# Fitting a minibinder to a strand edge on a DUF427 protein

An exposed strand edge offers backbone hydrogen bonds, but water can satisfy those too. When the surrounding surface is largely polar, a binder has to replace the water it displaces while covering the small nonpolar patches available. That is the problem this site on a DUF427 domain-containing protein poses for a 79-residue minibinder.

Target sequence: MSAQDTEPRITTQAVSETVSVSADTRLIANTRRAVLLNERGYRPKLYVPRGDVAAGALIESDTRTHCPYKGDARYFHVVAGDRTYTDAAWSYDEPLADVATIAGLIAFDHPAIRVDQQR

Starting binder sequence: MIVKVFEIEVDGKKYIIEIFATEGDYGPIAKFNFSNKKTFKKIAKFLKKNGLKNLREDKNGIKKFFKLLKKKYKIKEIS

Backbone model:
Amino acid sequence: MSAQDTEPRITTQAVSETVSVSADTRLIANTRRAVLLNERGYRPKLYVPRGDVAAGALIESDTRTHCPYKGDARYFHVVAGDRTYTDAAWSYDEPLADVATIAGLIAFDHPAIRVDQQR
Amino acid sequence: MIVKVFEIEVDGKKYIIEIFATEGDYGPIAKFNFSNKKTFKKIAKFLKKNGLKNLREDKNGIKKFFKLLKKKYKIKEIS
Repeated sequence: MSAQDTEPRITTQAVSETVSVSADTRLIANTRRAVLLNERGYRPKLYVPRGDVAAGALIESDTRTHCPYKGDARYFHVVAGDRTYTDAAWSYDEPLADVATIAGLIAFDHPAIRVDQQR
Repeated sequence: MIVKVFEIEVDGKKYIIEIFATEGDYGPIAKFNFSNKKTFKKIAKFLKKNGLKNLREDKNGIKKFFKLLKKKYKIKEIS
């Protein structure tokens, strides 16, 4: 039995370092209250409090997905300057109990969006 | 990541749509970057009225996206 078989599939941990999110060169989020989510087989994801996302940067999308381990995600388009980055953000507003720490937080994934964690 | 760039003419003006291939939870998907927010809203409204409700761009969604846009707009790849 490998070590992976005895470890949880998903872990979360509070991040006290500054996390910034940029669309191209424009800052759209900055926080010291991010949550790092690690999921087996996937790259880590940083979840950001919605209040630390720039006002007007999120437009609600009709896209919905379901994760058996996290729950139902709703998606947002990201707006920065005049550009719109489709389905570049999501939130689990009622996540499963094991990942309750990400409830209502915003994660980002788009080839033109960079998420940086400062040391 | 694959980037393809398209030019679309909307109301006599030319705008850019960038298409990125990326990894989704259930296989590869496409994501978009529109060069103009007002143009994005207009195109999204048209697509939704014509049955492309989600901008989740798997292979079937990408085909439908271009089929619908070509009916109403002049669009060409420039990448």

All structures and binding outcomes here are computed, not measured.

In the starting model, Phe32 and Phe34 on the binder's third strand pair with the backbone of target Thr86 and Thr84. The binder's first helix and the following loop lie to one side, and its second strand meets a target loop on the other. Every mutation is in the binder, and each variant is built from and compared with the reference, the best design so far.

## The third strand and the start of the helix

Is asparagine 36 to aspartate worth making? Probably not; binding is predicted to fall. Binder Asn36 sits in a loop and only grazes target Asp82. The variant has no reliable bound model, but a negative charge placed near another carboxylate could plausibly cause repulsion. The starting design remains the reference.

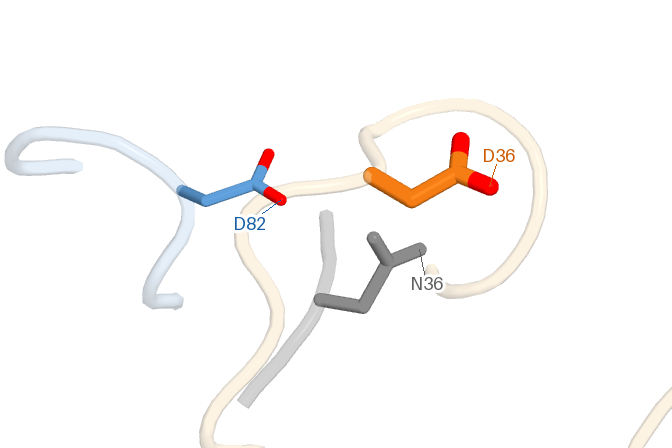
Asparagine 36 to aspartate, overlaid on the earlier pose near target Asp82, with the old side chain gray, the new one orange and the target blue. The close-ups each come from a single predicted structure, whose polar contacts are dashed; the text follows the consensus of the predictions, so the two can differ.

Would the lysine 37 to valine variant bind better or worse than the reference? Better, by prediction. At this first-helix position, both residues rest against target Val79 and share a backbone hydrogen bond with target Asp82. With the partners unchanged, the likely advantage is that a compact, uncharged side chain suits a nonpolar neighbour. Val37 is carried forward.

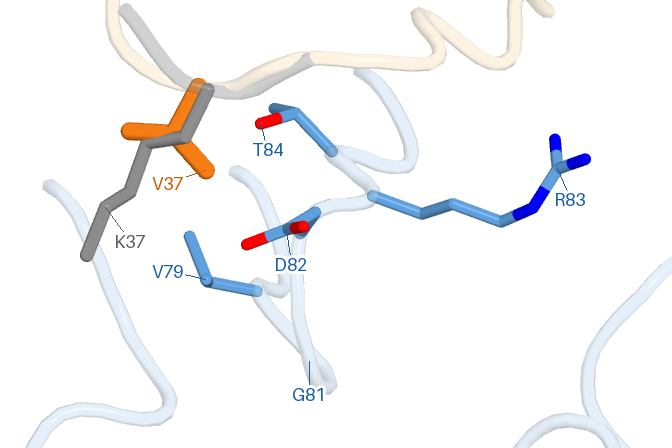
Lysine 37 to valine, with target Val79, Asp82 and Thr84.

What is the expected outcome of asparagine 33 to glutamate? Probably improved binding. On the third strand, binder Asn33 hydrogen-bonds to target Arg83 and lies against both it and Tyr85. Glutamate forms a salt bridge with the arginine and adds a hydrogen bond to the tyrosine, suggesting that a carboxylate serves this pair better than an amide. Binder Lys53 also comes into contact with target Asp62. Glu33 joins the reference.

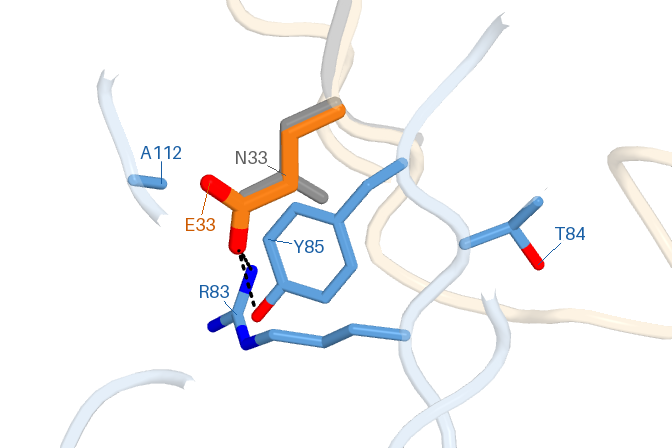
Asparagine 33 to glutamate, with target Arg83 and Tyr85.

Is it worth combining alanine 21 to methionine, glutamate 33 to histidine, phenylalanine 34 to aspartate and lysine 41 to arginine? Probably not; predicted binding falls sharply. In the reference, binder Ala21 and Lys41 only brush target Pro111 and Ile59, whereas Glu33 bridges to target Arg83, and Phe34 pairs with target Thr84 and covers Thr86. The variant cannot be placed with confidence. Disruption along the third strand is a reasonable suspect, though no mutation is isolated, and none is kept.

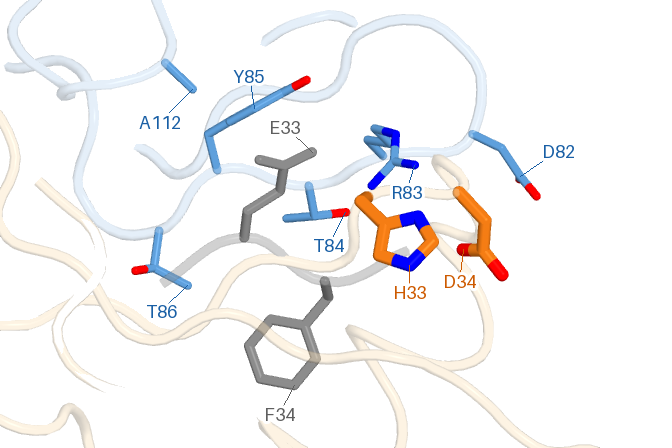
Glutamate 33 to histidine and phenylalanine 34 to aspartate, overlaid on the earlier pose by target Arg83, Thr84, Tyr85 and Thr86.

## The flanking contacts and the outer strands

Would a variant with phenylalanine 20 to serine, threonine 22 to leucine, lysine 48 to histidine and lysine 53 to asparagine bind better or worse? Far worse, the prediction says, so the reference stands. Binder Phe20 covers the target loop of His110, Pro111 and Ala112, with binder Thr22 also touching the proline. On the other flank, binder Lys48 forms a salt bridge with target Asp62, and binder Lys53 rests against it. No dependable complex emerges, perhaps because nonpolar cover and charge pairing are weakened together.

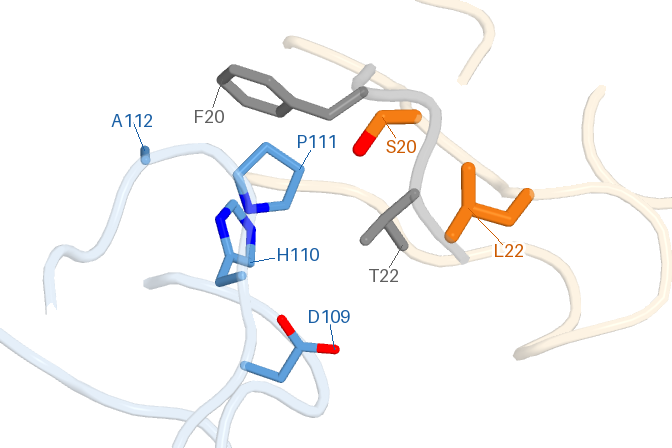
Phenylalanine 20 to serine and threonine 22 to leucine, overlaid on the earlier pose by target His110, Pro111 and Ala112.

What should we expect from phenylalanine 20 to leucine, glutamate 33 to asparagine, lysine 48 to glutamate and lysine 53 to leucine? A large predicted loss of binding. The mutations remove the ring over the target's Pro111 loop, the charge facing target Arg83 and both lysines at target Asp62. Binder Glu48 might repel that aspartate, but the bound arrangement is uncertain and the effects cannot be separated. The set is dropped.

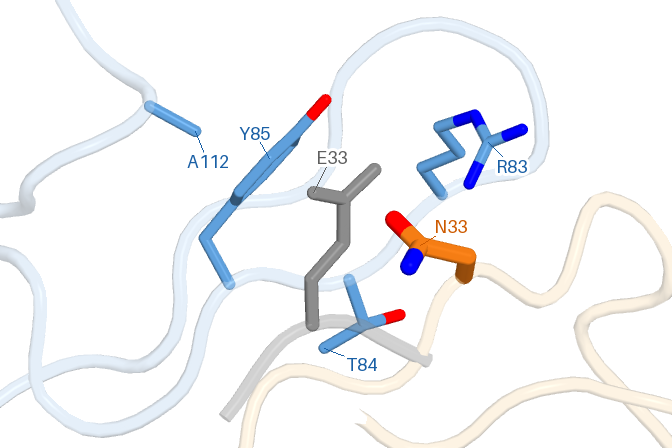
Glutamate 33 to asparagine, overlaid on the earlier pose by target Arg83 and Tyr85.

Is isoleucine 16 to glutamate worthwhile? Probably, yes; a gain in binding is predicted. Neither residue at this second-strand position touches the target consistently. Elsewhere, binder Glu18 gains a salt bridge with target Arg83 and binder Asn54 a hydrogen bond to the backbone of target Thr63, while binder Arg56 loses its hydrogen bond to target Tyr75. The benefit appears indirect, and its cause is unsettled. Glu16 is kept.

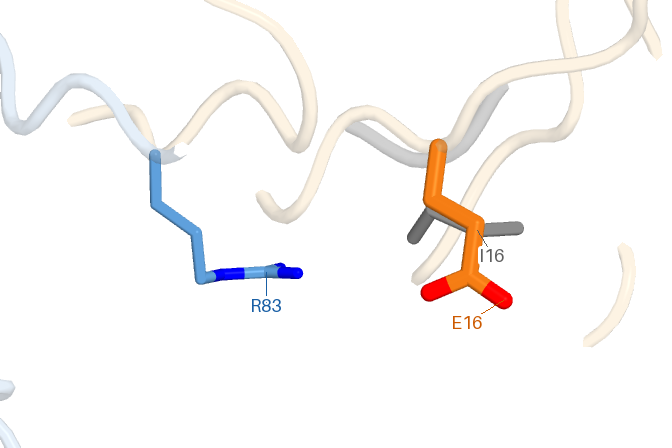
Isoleucine 16 to glutamate, with target Arg83.

Would the valine 5 to threonine variant bind better or worse? Neither; it is predicted to bind about the same, and the reference is unchanged. These similarly shaped residues on the first strand make no lasting target contact. The salt bridge from binder Glu18 to target Arg83 disappears, which suggests it is not essential.

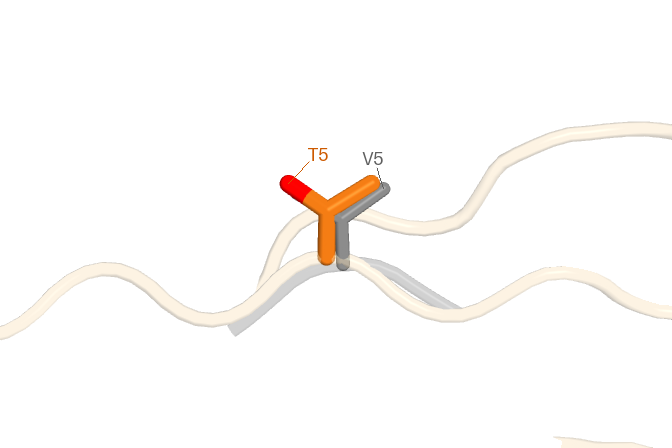
Valine 5 to threonine, with no target residue near enough to draw.

## The helix face and the paired strand

What is the expected effect of phenylalanine 40 to tryptophan? Greatly diminished binding, by prediction. From the first helix, binder Phe40 nestles against target His77, Thr84 and Thr86. Tryptophan gives no trustworthy bound model, possibly because its larger double ring does not fit that space. Phe40 stays.

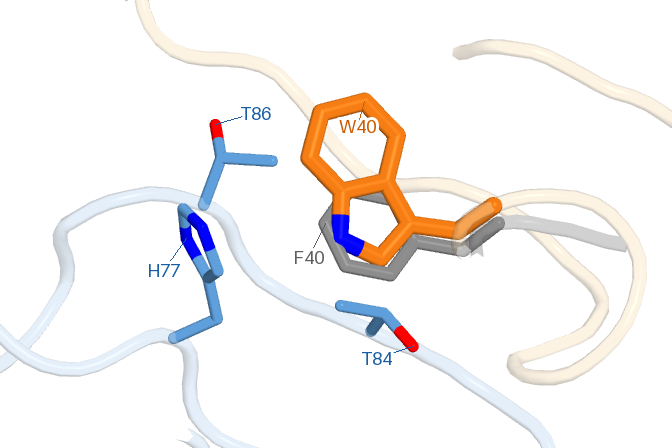
Phenylalanine 40 to tryptophan, with target His77, Thr84 and Thr86.

Is valine 37 to isoleucine worth making? Probably not; binding is expected to weaken. Isoleucine retains valine's contact with target Val79 and its backbone bond to Asp82, and also reaches target Ile59. The contacts alone do not explain the decline, although the extra bulk may hinder how the helix seats. The reference keeps valine.

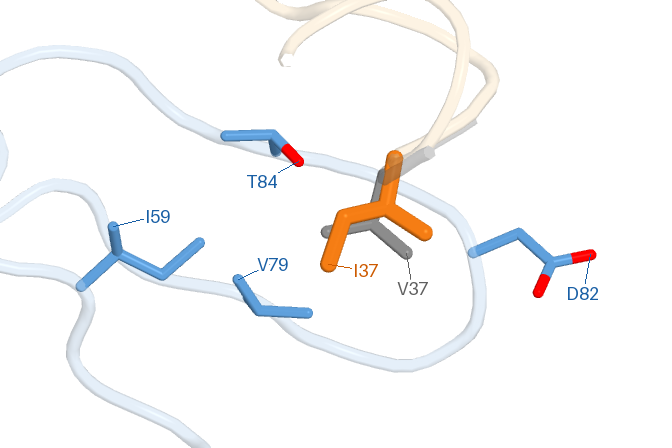
Valine 37 to isoleucine, with target Ile59, Val79 and Asp82.

Would the phenylalanine 40 to methionine variant bind the target better or worse than the reference? Far worse in the prediction, so it is not adopted. The packing of binder Phe40 against target His77, Thr84 and Thr86 gives way to an uncertain placement. Methionine is nonpolar but flexible and lacks a flat face, so hydrophobicity alone seems insufficient here.

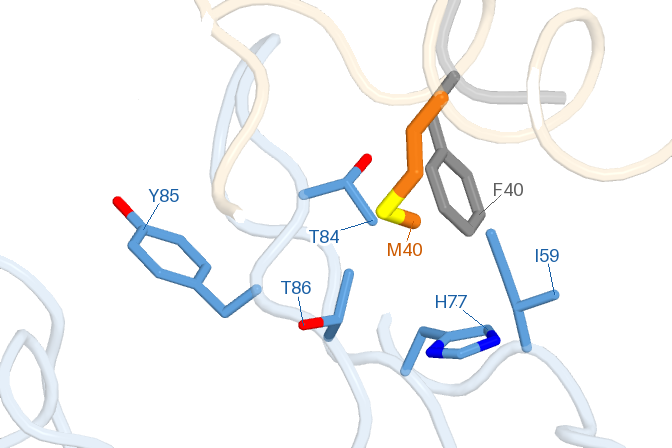
Phenylalanine 40 to methionine, overlaid on the earlier pose by target His77, Thr84 and Thr86.

What outcome is expected from glutamate 33 to phenylalanine? Much weaker predicted binding. The ring still lies against target Arg83 and Tyr85, but cannot make glutamate's salt bridge or hydrogen bond. Binder Glu18 also loses its bridge to that arginine, and binder Asn54 its bond to the target Thr63 backbone, while binder Val37 gains packing against target Asp82. Polar pairing seems to matter more here than covering surface, and Glu33 remains.

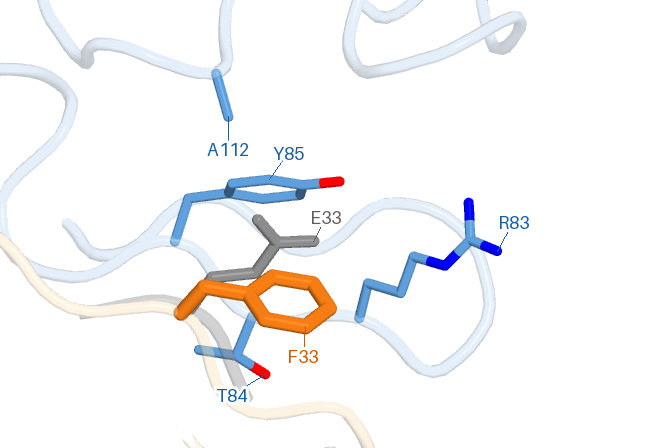
Glutamate 33 to phenylalanine, with target Arg83 and Tyr85.

## The scaffold around the interface

Is it worth combining valine 5 to threonine, isoleucine 19 to methionine, phenylalanine 46 to tyrosine and glutamate 57 to leucine? Probably, yes; predicted binding improves. The positions lie in the first strand, second strand, first helix and following loop, and none holds a steady target contact before or after.

Around them, binder Lys31 gains a salt bridge with target Asp109, Lys48 settles against target Asp62, and Leu55 adds a backbone hydrogen bond to target Asp87. Binder Asn54 loses its bond to the target Thr63 backbone. Binder Glu57 lies near target Asp87 in the starting model, so relief of repulsion is conceivable, but no single mutation can be credited. All four are carried forward.

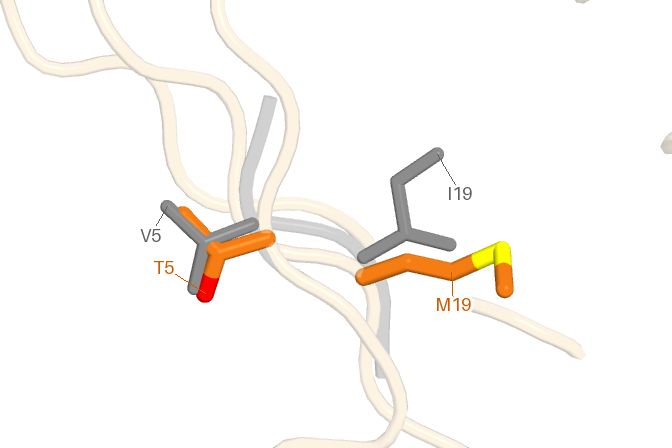
Valine 5 to threonine and isoleucine 19 to methionine, with no target residue close enough to show.

Would a variant with alanine 21 to isoleucine, tyrosine 26 to lysine, proline 28 to glutamate and aspartate 58 to serine bind better or worse? Neither; computed binding is about the same. Of these strand and loop residues, only binder Ala21 skims the target, at Pro111, and no replacement makes a persistent contact. Binder Thr22 and Lys41 lose their packing against target Pro111 and Ile59, apparently at little net cost. The reference stands.

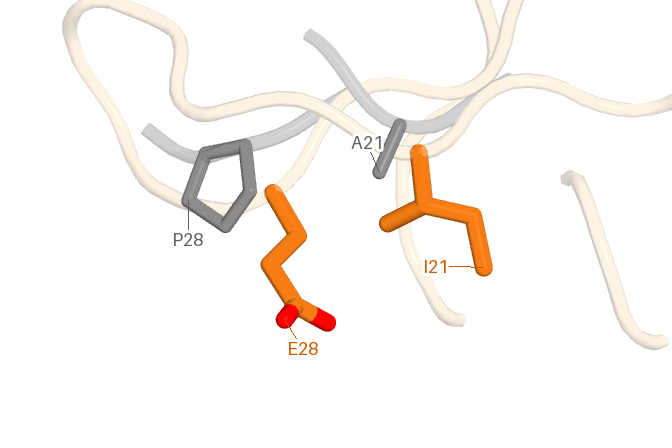
Alanine 21 to isoleucine and proline 28 to glutamate, with no target residue within drawing range.

## The aromatic contacts and the rim

What is the expected result of phenylalanine 40 to tyrosine? A steep drop in predicted binding. Tyrosine still touches target His77 and Thr84 and adds a hydrogen bond to the histidine, but loses target Thr86. Also lost are binder Lys31's salt bridge to target Asp109 and the packing of binder Lys41 and Lys48 against target Ile59 and Asp62. Accommodating the hydroxyl may shift the binder, costing more than the new bond returns. Phenylalanine is retained.

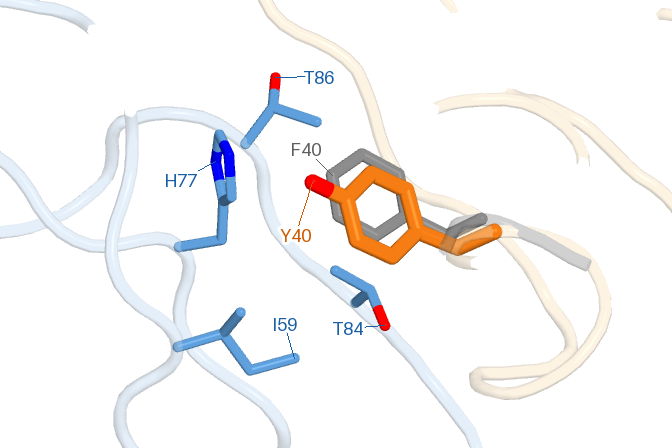
Phenylalanine 40 to tyrosine, with target Ile59, His77, Thr84 and Thr86.

Is phenylalanine 20 to histidine worthwhile? Probably not; binding is predicted to decline. Histidine keeps the second strand in touch with target His110 and Pro111 but misses Ala112, and a smaller, more polar ring may cover this loop less well. Binder Leu55 gains a backbone hydrogen bond to target Thr86, but Glu33 loses its hydrogen bond to target Tyr85, and binder Thr22 and Lys41 leave target Pro111 and Ile59. Phe20 stays.

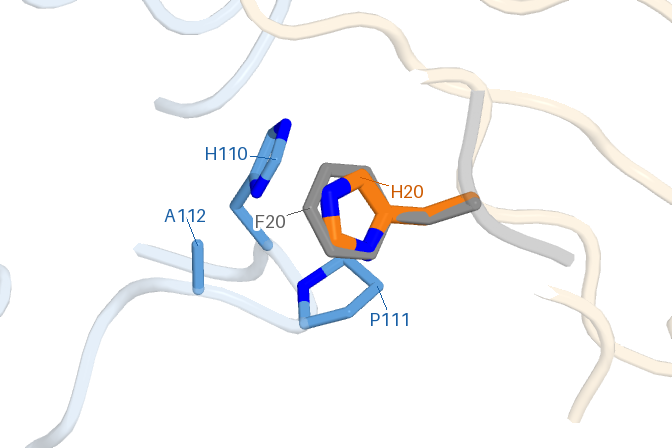
Phenylalanine 20 to histidine, with target His110, Pro111 and Ala112.

Would the phenylalanine 40 to threonine variant bind better or worse? It is predicted to bind far worse and is set aside. No convincing bound structure is found. A short, polar side chain presumably cannot span target His77, Thr84 and Thr86 as the phenyl ring does.

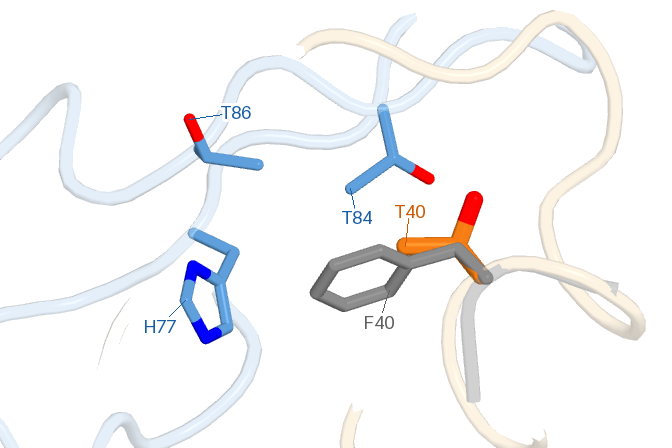
Phenylalanine 40 to threonine, overlaid on the earlier pose by target His77, Thr84 and Thr86.

What should we expect from phenylalanine 20 to aspartate, glutamate 33 to aspartate, lysine 41 to arginine and leucine 55 to isoleucine? Greatly reduced binding in the model. Binder Asp20 touches target Pro111 but no longer His110 or Ala112. Binder Asp33 keeps the salt bridge to target Arg83 but lacks the hydrogen bond to Tyr85, and binder Arg41 meets target Ile59 as lysine does.

Binder Leu55 rests on target Thr86 and bonds to Asp87, whereas isoleucine only grazes target Thr63 and Asp87. Binder Thr22 and Lys48 lose packing too. The loss may be spread over several sites, and the reference is unchanged.

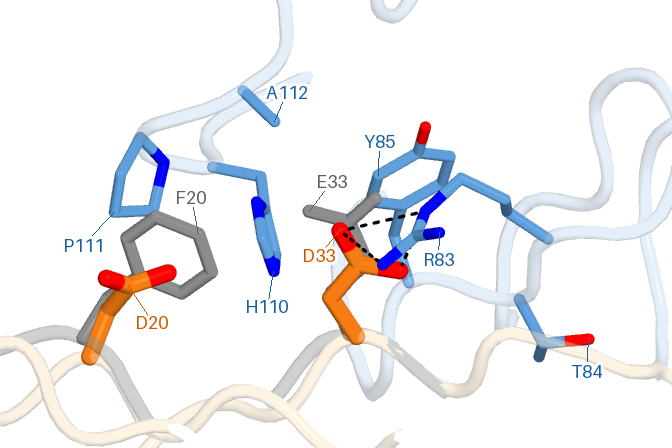
Glutamate 33 to aspartate and phenylalanine 20 to aspartate, with target Arg83, Tyr85, His110 and Pro111.

Is asparagine 54 to histidine worth making? Not for binding; no change is expected. In the loop after the helix, binder Asn54 both packs against and hydrogen-bonds to target Thr63. Histidine keeps only the hydrogen bond, which may be enough at this rim position. The reference keeps asparagine.

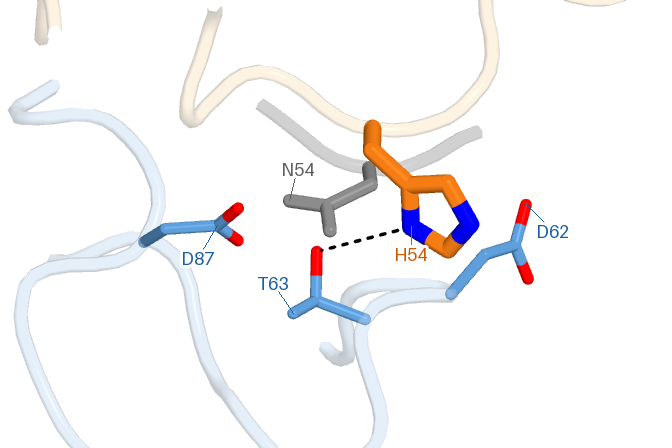
Asparagine 54 to histidine, with target Asp62, Thr63 and Asp87.

## The interface as a whole

The best design carries valine 5 to threonine, isoleucine 16 to glutamate, isoleucine 19 to methionine, asparagine 33 to glutamate, lysine 37 to valine, phenylalanine 46 to tyrosine and glutamate 57 to leucine. It is predicted to bind far better than the start, with a confidently modelled interface.

Final binder sequence: MIVKTFEIEVDGKKYEIEMFATEGDYGPIAKFEFSNVKTFKKIAKYLKKNGLKNLRLDKNGIKKFFKLLKKKYKIKEIS

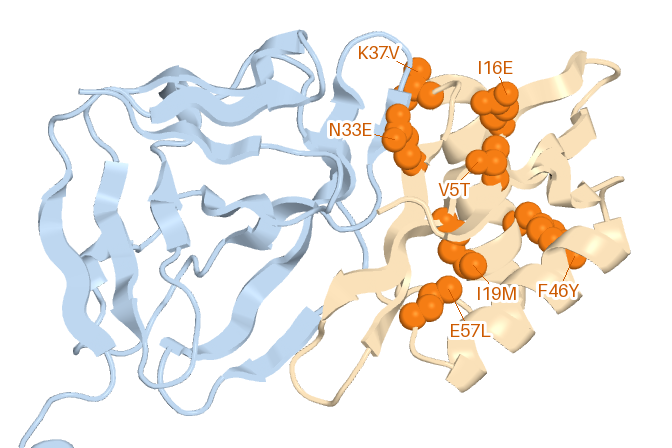
The final complex, with the target pale blue, the binder pale orange and side chains that differ from the start as orange spheres.

The predictions favor a binder that pairs its backbone with target Thr84 and Thr86 and supports that pairing with closely fitted side chains. Binder position 40 is the most clearly selective: phenylalanine suits target His77 and the two threonines, while tryptophan, methionine, tyrosine and threonine each bring a large predicted loss. Position 33 favors glutamate, which bonds to both target Arg83 and Tyr85. Position 37 favors compact valine against target Val79 over either lysine or isoleucine.

On the flanks, the models favor phenylalanine at binder position 20, across target His110 to Ala112. The best design also has binder Lys31 and Lys48 facing target Asp109 and Asp62, and binder Phe34 and Leu55 against target Thr86, although none is tested alone. Positions off the interface tolerate more change and can improve predicted binding indirectly. The predictions argue against placing an acid at binder position 36 beside target Asp82, trading the interface's phenyl rings for polar groups, or assuming that an added contact means a better fit.